Nanobody on an acyl-CoA thioesterase: what each substitution did at the interface

The surface the binder covers is a mixed one. One side is a helix with acidic and greasy side chains, the middle is a strand whose backbone is free to pair with a partner, and the far side is a loop carrying an exposed phenylalanine. The target is an acyl-CoA thioesterase from the Terrabacteria group, an enzyme family that splits acyl-CoA into a free acid and coenzyme A. The binder is a nanobody. Every binding effect below came from a structure prediction model scoring the interface; the structures are computed too, and nothing was measured.

Target sequence: MEMEKRKVSDSIVETVHMVRPQHLNASDRLFGGALMQWIDEVAGMVAKRHTRRNVITASVDSLSFLRGAYVKDTVVIIGKVTYVGNTSMEVKVDTYVEALSGERTPINHAYFTMVALDKNDRPVRVPRLELETEEEKEEWDKGEKRRELRMMRKEEGL
Starting nanobody: EVQLQASGGGFVQPGGSLRLSCAASGYAFFYIVRGWFRQAPGKEREFVSAIYSGSSGNTYYADSVKGRFTISRDNSKNTVYLQMNSLRAEDTATYYCAPSNNVLEYDDPDAYDYWGQGTQVTVSS

Predicted complex (target, then binder):
């Protein structure tokens, strides 16, 4: 049997949140704890859609906090699989503030390494990723490089 | 720049309680794990507790503190707390908090990126 493949588009997740007073830190900005919970939830949903398995977050890297979000802002969070290893996958999660015009200004980029689990909580092989666009091929190449860097840091004890 | 401020240490009698705080500023909110470690003089730094700030909210404890210590997070203050109950003399140490984005190795001090000054906890009659 050939190995199962899934398109990037088959697992894309988009969520939308309104920033409310309970989400604000002492500086009246959306606090990182709330944002990280929303971002992690999207990463998990993407990984579950790609694998149809329980998943765990193994690591998070390449976080960029470009600007703040404030009360009544509409926050849009979009997740996509960018690379797959054997039992792992990389999920890019992009966060935006969306204006009434529909214009989106990026506020965060994050890369999650997710691992799929079988019913015994052991890592299980994930479906391969079918790349359809040049952007997806570029993201794959960059994802492979990011994985190589993570493995180098682990070997050095960093 | 990540800045972590551990506080709440002090002198306490055996059986007493303390609550430690780990307040974060700067880029600390980019980290999904916050961990507590402790170090007694002449000993290696050892894992105490960690909290995963993602959707699962998982908490982790060293066996030596299970049932006595509770880790929690105040999302609005970007602060992690360690409630220490039923304190014993062997809990005497400097307590450190640190952040990590390496979720699977939450109990490995090498997985943590930055360390603050720590806060002293002394349990003595």
């Amino acid at each position: 049997m050939e190995m199962e493949k899934r398109k990037v588009s088959d697992s894309i997740v988009e969520t939308v949140h309104m920033v409310r007073p309970q989400h604000l830190n002492a500086s009246d900005r959306l606090f990182g704890g709330a944002l990280m919970q929303w971002i992690d939830e999207v990463a998990g949903m993407v990984a579950k859609r790609h694998t149809r398995r329980n998943v765990i977050t193994a690591s998070v890297d390449s976080l960029s906090f470009l600007r703040g979000a404030y009360v009544k802002d509409t926050v849009v969070i979009i997740g996509k699989v960018t690379y797959v290893g054997n039992t792992s996958m990389e999920v890019k999660v992009d966060t935006y503030v969306e204006a009434l015009s529909g214009e989106r200004t990026p506020i965060n980029h994050a890369y999650f390494t997710m691992v799929a689990l079988d019913k015994n909580d052991r890592p299980v092989r994930v479906p391969r990723l079918e790349l359809e666009t040049e952007e997806e091929k570029e993201e794959w190449d960059k994802g492979e490089k990011r994985r190589e860097l993570r493995m180098m840091r682990k070997e050095e004890g960093l | 720049e990540v800045q972590l401020q551990a506080s709440g240490g002090g002198f306490v009698q055996p059986g007493g309680s303390l609550r430690l705080s780990c307040a974060a500023s700067g880029y600390a909110f980019f980290y999904i794990v916050r961990g507590w470690f402790r170090q007694a003089p002449g000993k290696e730094r050892e894992f105490v507790s960690a909290i995963y700030s993602g959707s699962s909210g998982n908490t982790y404890y060293a066996d030596s503190v299970k049932g006595r210590f509770t880790i929690s997070r105040d999302n609005s203050k970007n602060t992690v707390y360690l409630q220490m109950n039923s304190l014993r003399a062997e809990d005497t140490a400097t307590y450190y908090c640190a952040p990590s984005n390496n979720v699977l190795e939450y109990d490995d001090p090498d997985a943590y990126d930055y360390w603050g000054q720590g806060t002293q906890v002394t349990v003595s009659s």

Numbering simply counts along each chain, so it won't match antibody schemes. On the target, the helix supplies Gly32, Met36, Gln37, Asp40 and Glu41, the strand runs from Ile56 to Val60, and the loop holds Ser64, Phe65 and Leu66. In the starting nanobody, CDR1 residues Phe29, Phe30 and Ile32 cover the greasy parts. In CDR2, Tyr52 and Ser55 both hydrogen-bond to target Asp40. In CDR3, Asn101, Val103 and Leu104 pair backbone to backbone with target Val60 and Ala58. This was the first parent.

1. The first design put histidine in place of Tyr52 and glutamine in place of Ser53, both in CDR2. Tyr52 packed against target Asp40 and Thr57 and hydrogen-bonded to both; Ser53 only grazed target Gly33 and Gln37. As a result of this pair, predicted affinity toward the target was lost, so the parent stayed. His52 kept only slight contact with Asp40 and Thr57, and Gln53 had no lasting contact. The Asn101 side chain gained a hydrogen bond to the backbone of target Val60, which did not make up the difference. Histidine is smaller and more polar than tyrosine, which probably cost packing.

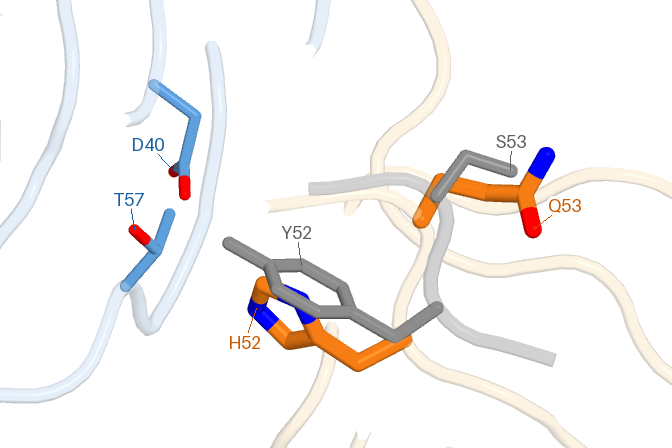
Histidine in place of Tyr52 and glutamine in place of Ser53, with the old side chains in gray, the new ones in orange and target Asp40 and Thr57 in blue. These views use one predicted model apiece and draw its polar contacts as dashes; the text counts only contacts that most of the models share.

2. The next design, on the same parent, had phenylalanine in place of Tyr52, valine in place of Ser53 and leucine in place of Val103. Tyr52 and Ser53 had the contacts just described, while Val103, in CDR3, packed on target Thr57 and Ala58 and paired through its backbone with Ala58. Scoring the three together suggested much poorer predicted binding to the target, and the parent was kept. The model gave no trustworthy placement for this variant, so there are no new contacts to read. The loss can't be assigned to any one of the three.

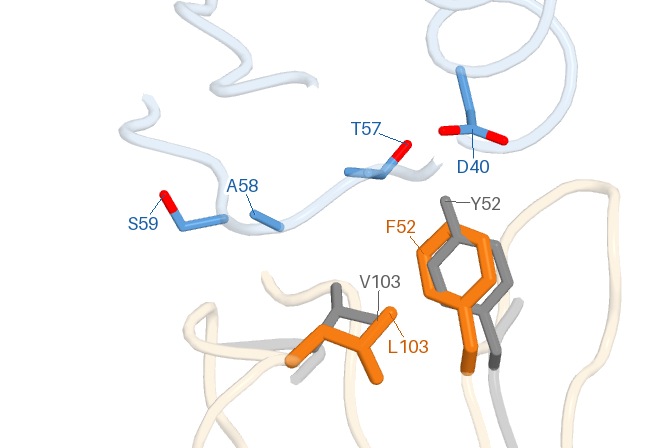
Leucine in place of Val103 and phenylalanine in place of Tyr52, shown with target Asp40, Thr57, Ala58 and Ser59.

3. Here valine replaced Ser53 again, this time with glycine in place of Asp107 in CDR3. Ser53 made its slight contact with target Gly33 and Gln37, and Asp107 had no steady contact with the target. My guess, going by the prediction, is that this pair leaves binding about unchanged; the parent stayed. Val53 still brushed target Gln37, Gly107 touched nothing, and framework residue Asn75 lost its packing on target Phe31. Both positions sit at the edge of the contact area, which probably explains the small effect.

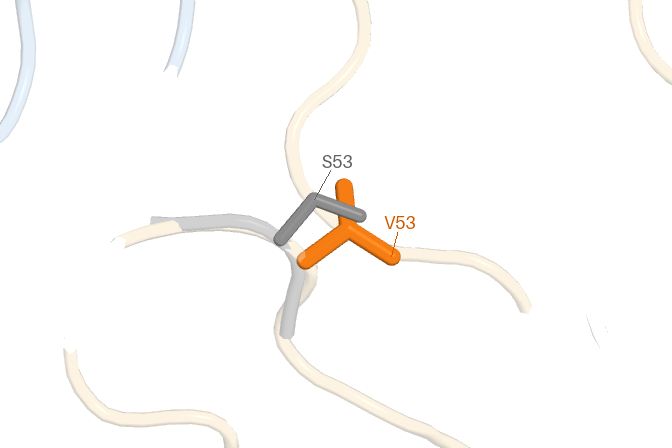
Valine in place of Ser53, where no target residue is close enough to be drawn.

4. This design had tryptophan in place of Tyr52 and tyrosine in place of Asn101. Tyr52 was the residue bonded to target Asp40 and Thr57; Asn101, in CDR3, packed on target Val60 and paired with it backbone to backbone. The double substitution appeared to impair predicted binding to the target severely, and the parent was retained. The modelled complex was too uncertain to give contacts. Both new side chains are bulkier than the old ones, so crowding is a fair inference, though either could be to blame.

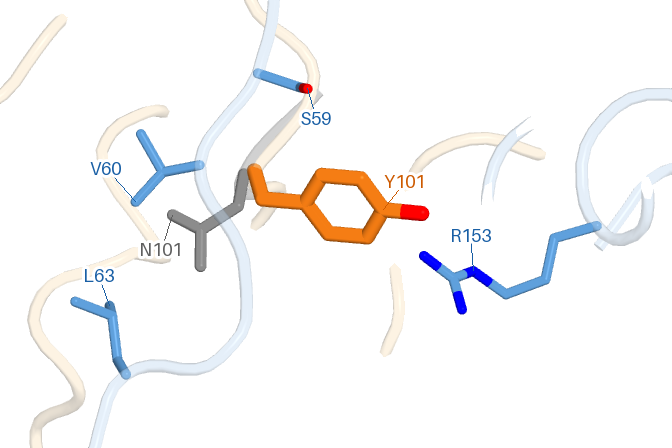
Tyrosine in place of Asn101, laid onto the earlier design's pose, with target Ser59, Val60, Leu63 and Arg153.

5. Three substitutions came together: lysine in place of Phe30, histidine in place of Tyr52 and arginine in place of Leu104. Phe30 packed on target Leu63, Ser64 and Phe65, Tyr52 held target Asp40 and Thr57, and Leu104 packed on target Ala58 while pairing with its backbone. Binding was evaluated for the trio, which hurt it badly in the prediction; the parent did not change. No dependable pose came out. Two of the swaps put positive charge where greasy side chains had been, which likely suits this surface poorly, but the three weren't separated.

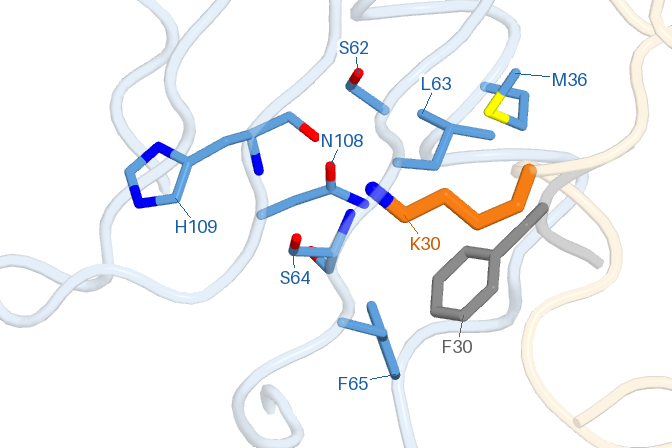
Lysine in place of Phe30, laid onto the earlier design's pose, with target Met36, Ser62, Leu63, Ser64, Phe65, Asn108 and His109.

6. Two CDR3 positions changed: glutamate in place of Asn102 and arginine in place of Glu105. Asn102 lightly touched target Ala58 and Ser59, and Glu105 lightly touched target Lys154. As a result of this pair, predicted affinity toward the target was gained, and the design became the new parent. Glu102 kept its light contacts and also reached target Arg153, where opposite charges may help. Arg105 had no lasting contact, and Phe30 lost its packing on target Leu63, so the contacts don't show what position 105 contributed.

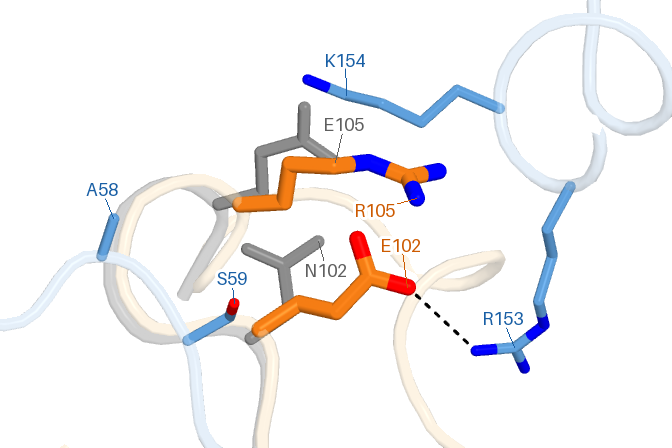
Glutamate in place of Asn102 and arginine in place of Glu105, with target Ala58, Ser59, Arg153 and Lys154.

7. On the new parent, valine went in place of Tyr52 and phenylalanine in place of Asn101. The old residues still made their contacts: Tyr52 with target Asp40 and Thr57, Asn101 with target Val60. Scoring this double substitution suggested far poorer predicted binding to the target, so the parent held. The model could not place the variant reliably. Valine lacks the aromatic ring that packed at position 52, which may be part of the reason, but the change at 101 came along with it.

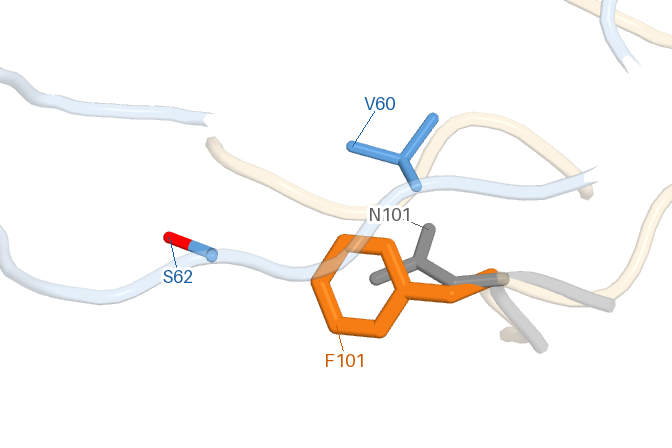
Phenylalanine in place of Asn101, with target Val60 and Ser62.

8. This one combined leucine in place of Phe29, aspartate in place of Asn101 and phenylalanine in place of Leu104. Phe29 packed on target Gly32, Asn101 paired with and packed on target Val60, and Leu104 did the same with target Ala58. My guess from the prediction is that the trio weakens binding by a wide margin; the parent stayed. With no credible pose, contacts can't be compared. Phenylalanine is larger than leucine and may crowd the spot beside Ala58, though the other two changes are equally open to suspicion.

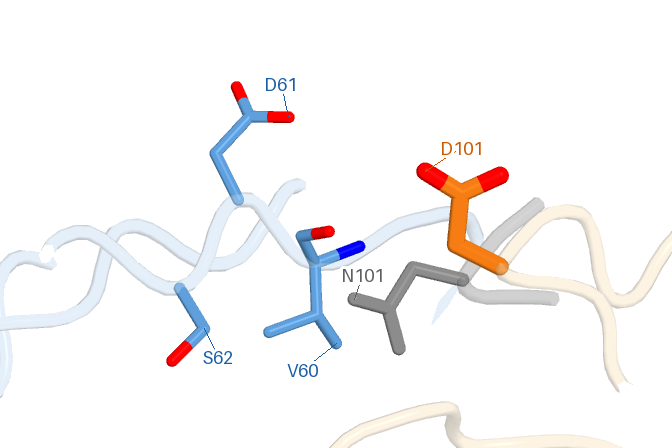
Aspartate in place of Asn101, with target Val60, Asp61 and Ser62.

9. Two CDR2 substitutions followed: leucine in place of Ser53 and alanine in place of Gly57. Ser53 only grazed target Gln37, and Gly57 had no steady contact with the target. The pair appeared to improve predicted binding to the target, and the design became the new parent. Leu53 still just grazed Gln37 and Ala57 touched nothing. The one new contact was elsewhere, with Ile32 packing on target Phe112. The direct contacts don't explain the gain.

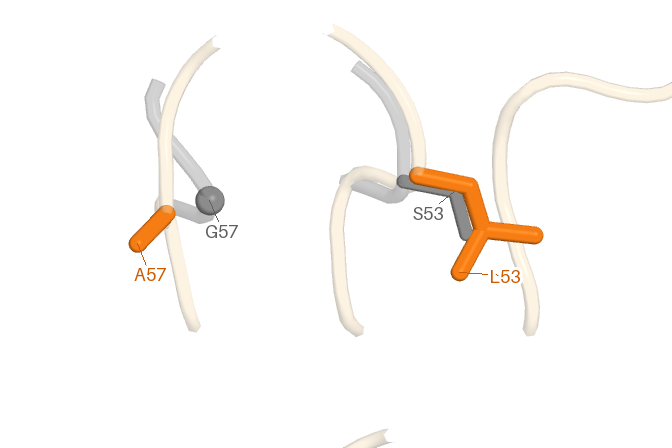
Leucine in place of Ser53 and alanine in place of Gly57, where no target residue is close enough to be drawn.

10. Phenylalanine came back in place of Tyr52, now with histidine in place of Asp110 in CDR3. Tyr52 packed on and hydrogen-bonded to target Asp40 and Thr57; Asp110 had no lasting contact. Binding was evaluated for the pair, which neither helped nor hurt it appreciably in the prediction, so the parent was unchanged. Phe52 still packed on Asp40 and Thr57 without the hydrogen bonds. His110 packed on target Gly157, and Phe30 let go of target Ser62. The aromatic ring probably does much of the work at position 52.

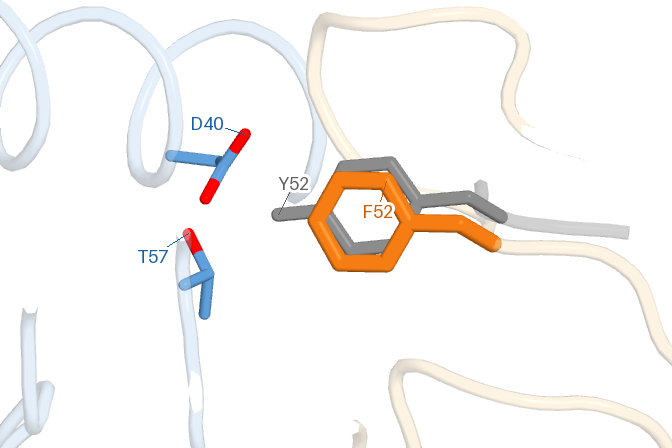
Phenylalanine in place of Tyr52, with target Asp40 and Thr57.

11. This design had proline in place of Tyr27, at the start of CDR1, and valine in place of Asn101. Tyr27 lightly touched target Arg29, and Asn101 paired with and packed on target Val60. As a result of the pair, predicted affinity toward the target was lost, and the parent stayed. Val101 kept both the backbone pairing and the packing. Pro27 lost its light contact, and Ile32 no longer packed on target Phe112. These small losses don't clearly account for the drop.

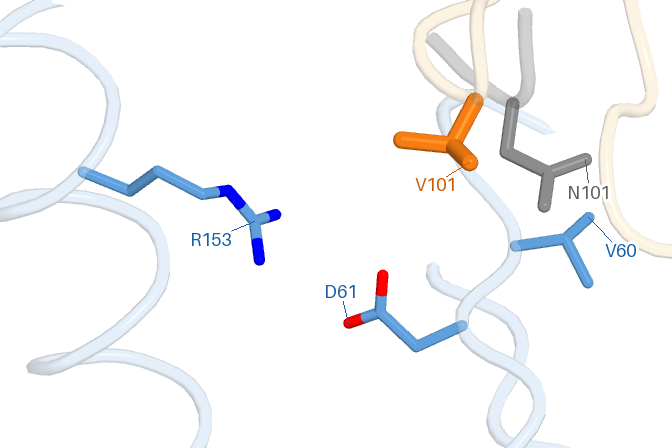
Valine in place of Asn101, with target Val60, Asp61 and Arg153.

12. Tyrosine took the place of both Asn101 and Leu104. These two neighbors in the CDR3 contact held target Val60 and Ala58 respectively, each by backbone pairing and packing. Scoring the double substitution suggested far poorer predicted binding to the target; the parent was kept. The model offered no pose worth reading for contacts. Two large aromatic rings probably don't fit against this strand, although the design doesn't say which one matters more.

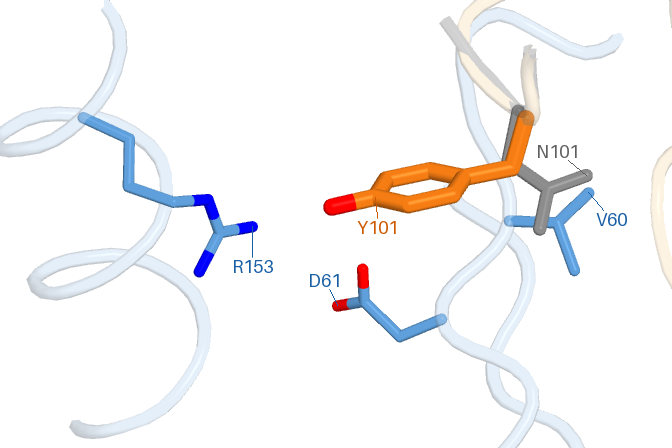
Tyrosine in place of Asn101, laid onto the earlier design's pose, with target Val60, Asp61 and Arg153.

13. Two CDR1 tyrosines changed: asparagine in place of Tyr27 and phenylalanine in place of Tyr31. Tyr27 lightly touched target Arg29, and Tyr31 lightly touched target Met36. My guess, based on the prediction, is that this pair leaves binding about unchanged, and the parent stayed. Asn27 had no steady contact, while Phe31 kept its light touch on Met36. Nearby, Phe29 gained packing on target Phe65 as Phe30 lost target Ser62. Neither tyrosine had much contact to lose, which fits the small effect.

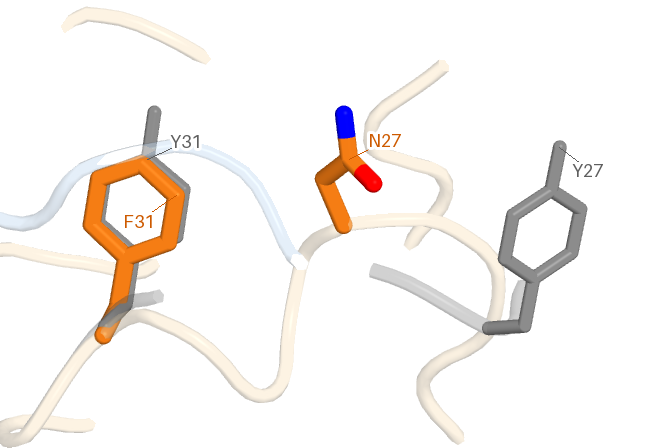
Asparagine in place of Tyr27 and phenylalanine in place of Tyr31, with the old binder laid onto the new pose and no target residue close enough to be drawn.

14. Three substitutions: methionine in place of Phe30, phenylalanine in place of Tyr31 and phenylalanine in place of Tyr52. Phe30 packed on target Ser62 and Phe65, Tyr31 touched target Met36 lightly, and Tyr52 packed on and hydrogen-bonded to target Asp40 and Thr57. Together they appeared to improve predicted binding to the target, and the design became the new parent. Met30 still packed on Phe65, Phe31 still brushed Met36, and Phe52 kept its packing but not its hydrogen bonds. Methionine is nonpolar and suits a neighbor like Phe65, but the listed contacts went down overall, so they don't explain the gain.

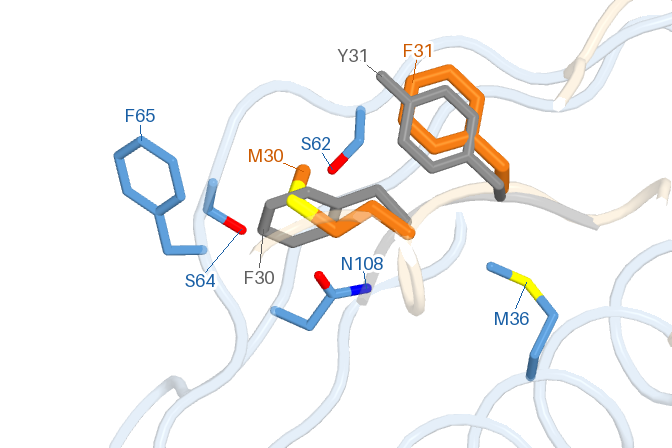
Methionine in place of Phe30 and phenylalanine in place of Tyr31, with target Met36, Ser62, Ser64, Phe65 and Asn108.

15. Isoleucine went in place of Met30, and tyrosine returned in place of Phe52. Met30 packed on target Phe65; Phe52 packed on target Asp40 and Thr57. Binding was evaluated for the pair, which hurt it in the prediction, so the parent remained. Tyr52 regained its hydrogen bonds to Asp40 and Thr57, and framework Ser76 packed on target Phe31. Ile30, however, only skimmed target Met36 and Ser64. Isoleucine's shorter side chain probably gave up the Phe65 contact, though the change at 52 may share the blame.

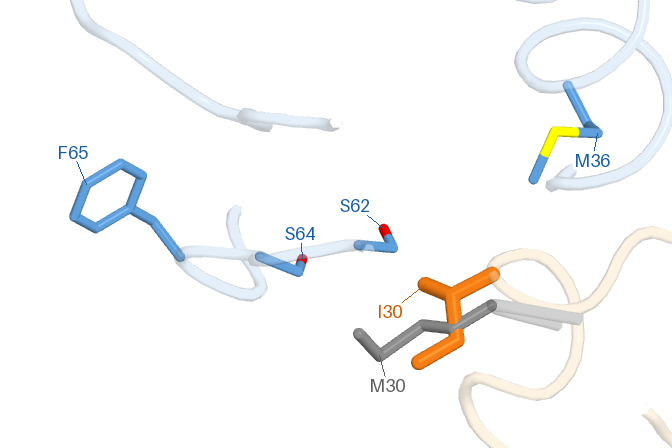
Isoleucine in place of Met30, with target Met36, Ser62, Ser64 and Phe65.

16. This design paired phenylalanine in place of Tyr27 with serine in place of Gly54. Tyr27 had no steady contact in this parent, and Gly54, in CDR2, sat lightly against target Met36, Gln37 and Asp40. As a result of the pair, predicted affinity toward the target was lost by a wide margin, and the parent stayed. No reliable complex was modelled. Glycine has no side chain, so even serine could be too large that close to the helix, but position 27 changed as well.

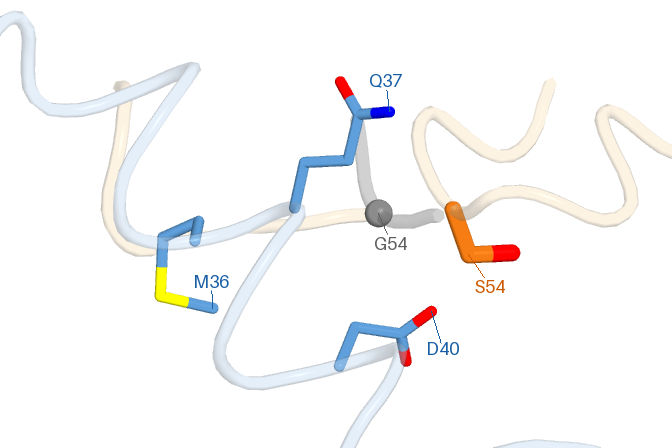
Serine in place of Gly54, with target Met36, Gln37 and Asp40.

17. Valine went in place of Phe31 and glutamine in place of Val103. Phe31 lightly touched target Met36, while Val103 packed on target Thr57 and Ala58 and paired with Ala58's backbone. Scoring the pair suggested roughly unchanged predicted binding to the target, and the parent stayed. Val31 kept its light touch. Gln103 kept the backbone pairing, packed on target Ile56, and its side chain hydrogen-bonded to the backbone of Thr57. The whole pose shifted, though: Met30 gained target Leu63 and Ile32 gained target Ser59, but Ile32 lost target Asp40 and Phe112, and Leu104 lost its backbone bond to Ala58. Gains and losses probably offset each other.

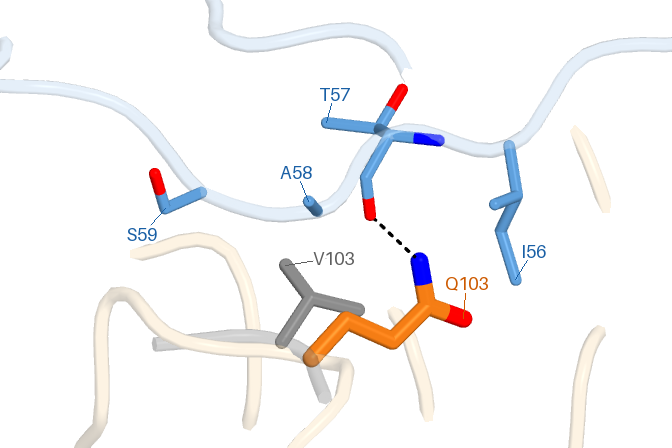
Glutamine in place of Val103, with target Ile56, Thr57, Ala58 and Ser59.

The best design overall was therefore the one from paragraph 14, predicted to bind far better than the starting nanobody. It carries Met30, Phe31, Phe52, Leu53, Ala57, Glu102 and Arg105.

Final nanobody: EVQLQASGGGFVQPGGSLRLSCAASGYAFMFIVRGWFRQAPGKEREFVSAIFLGSSANTYYADSVKGRFTISRDNSKNTVYLQMNSLRAEDTATYYCAPSNEVLRYDDPDAYDYWGQGTQVTVSS

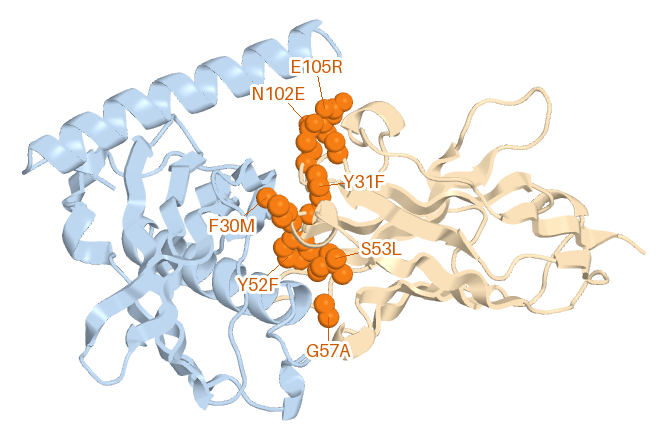
The whole final complex, with the target in pale blue, the binder in pale orange and the side chains that differ from the start as orange spheres.

So what does this target want from a binder? The predictions favor a greasy CDR1: Phe29 against target Gly32 and Leu66, a flexible nonpolar side chain such as Met30 on target Phe65, and Ile32 among target Met36, Asp40, Val60 and Phe112. Isoleucine or lysine at 30 appeared only in losing designs, always with other changes.

At position 52, they favor an aromatic ring about the size of phenylalanine or tyrosine on target Asp40 and Thr57. Histidine, valine and tryptophan all came up in losing combinations. Phenylalanine also lost once, alongside Leu103, so its benefit depends on its company. Ser55, bonded to target Asp40 through both backbone and side chain, was never varied and is best left alone, as is the small Gly54.

In CDR3, the predictions favor keeping Asn101 and Leu104 paired with the target strand. Every design that changed either one lost, most heavily when large side chains went in, though never as a single change. Val103 is a sound default; glutamine was tolerated there, with a shifted pose. Glutamate at 102, near target Arg153, looks favorable, but it was only tested with Arg105. Leucine at 53 came with a gain only alongside Ala57. What to avoid, then, is bulk against the strand, charge in the greasy CDR1 patch, and the assumption that more hydrogen bonds always mean a better predicted design.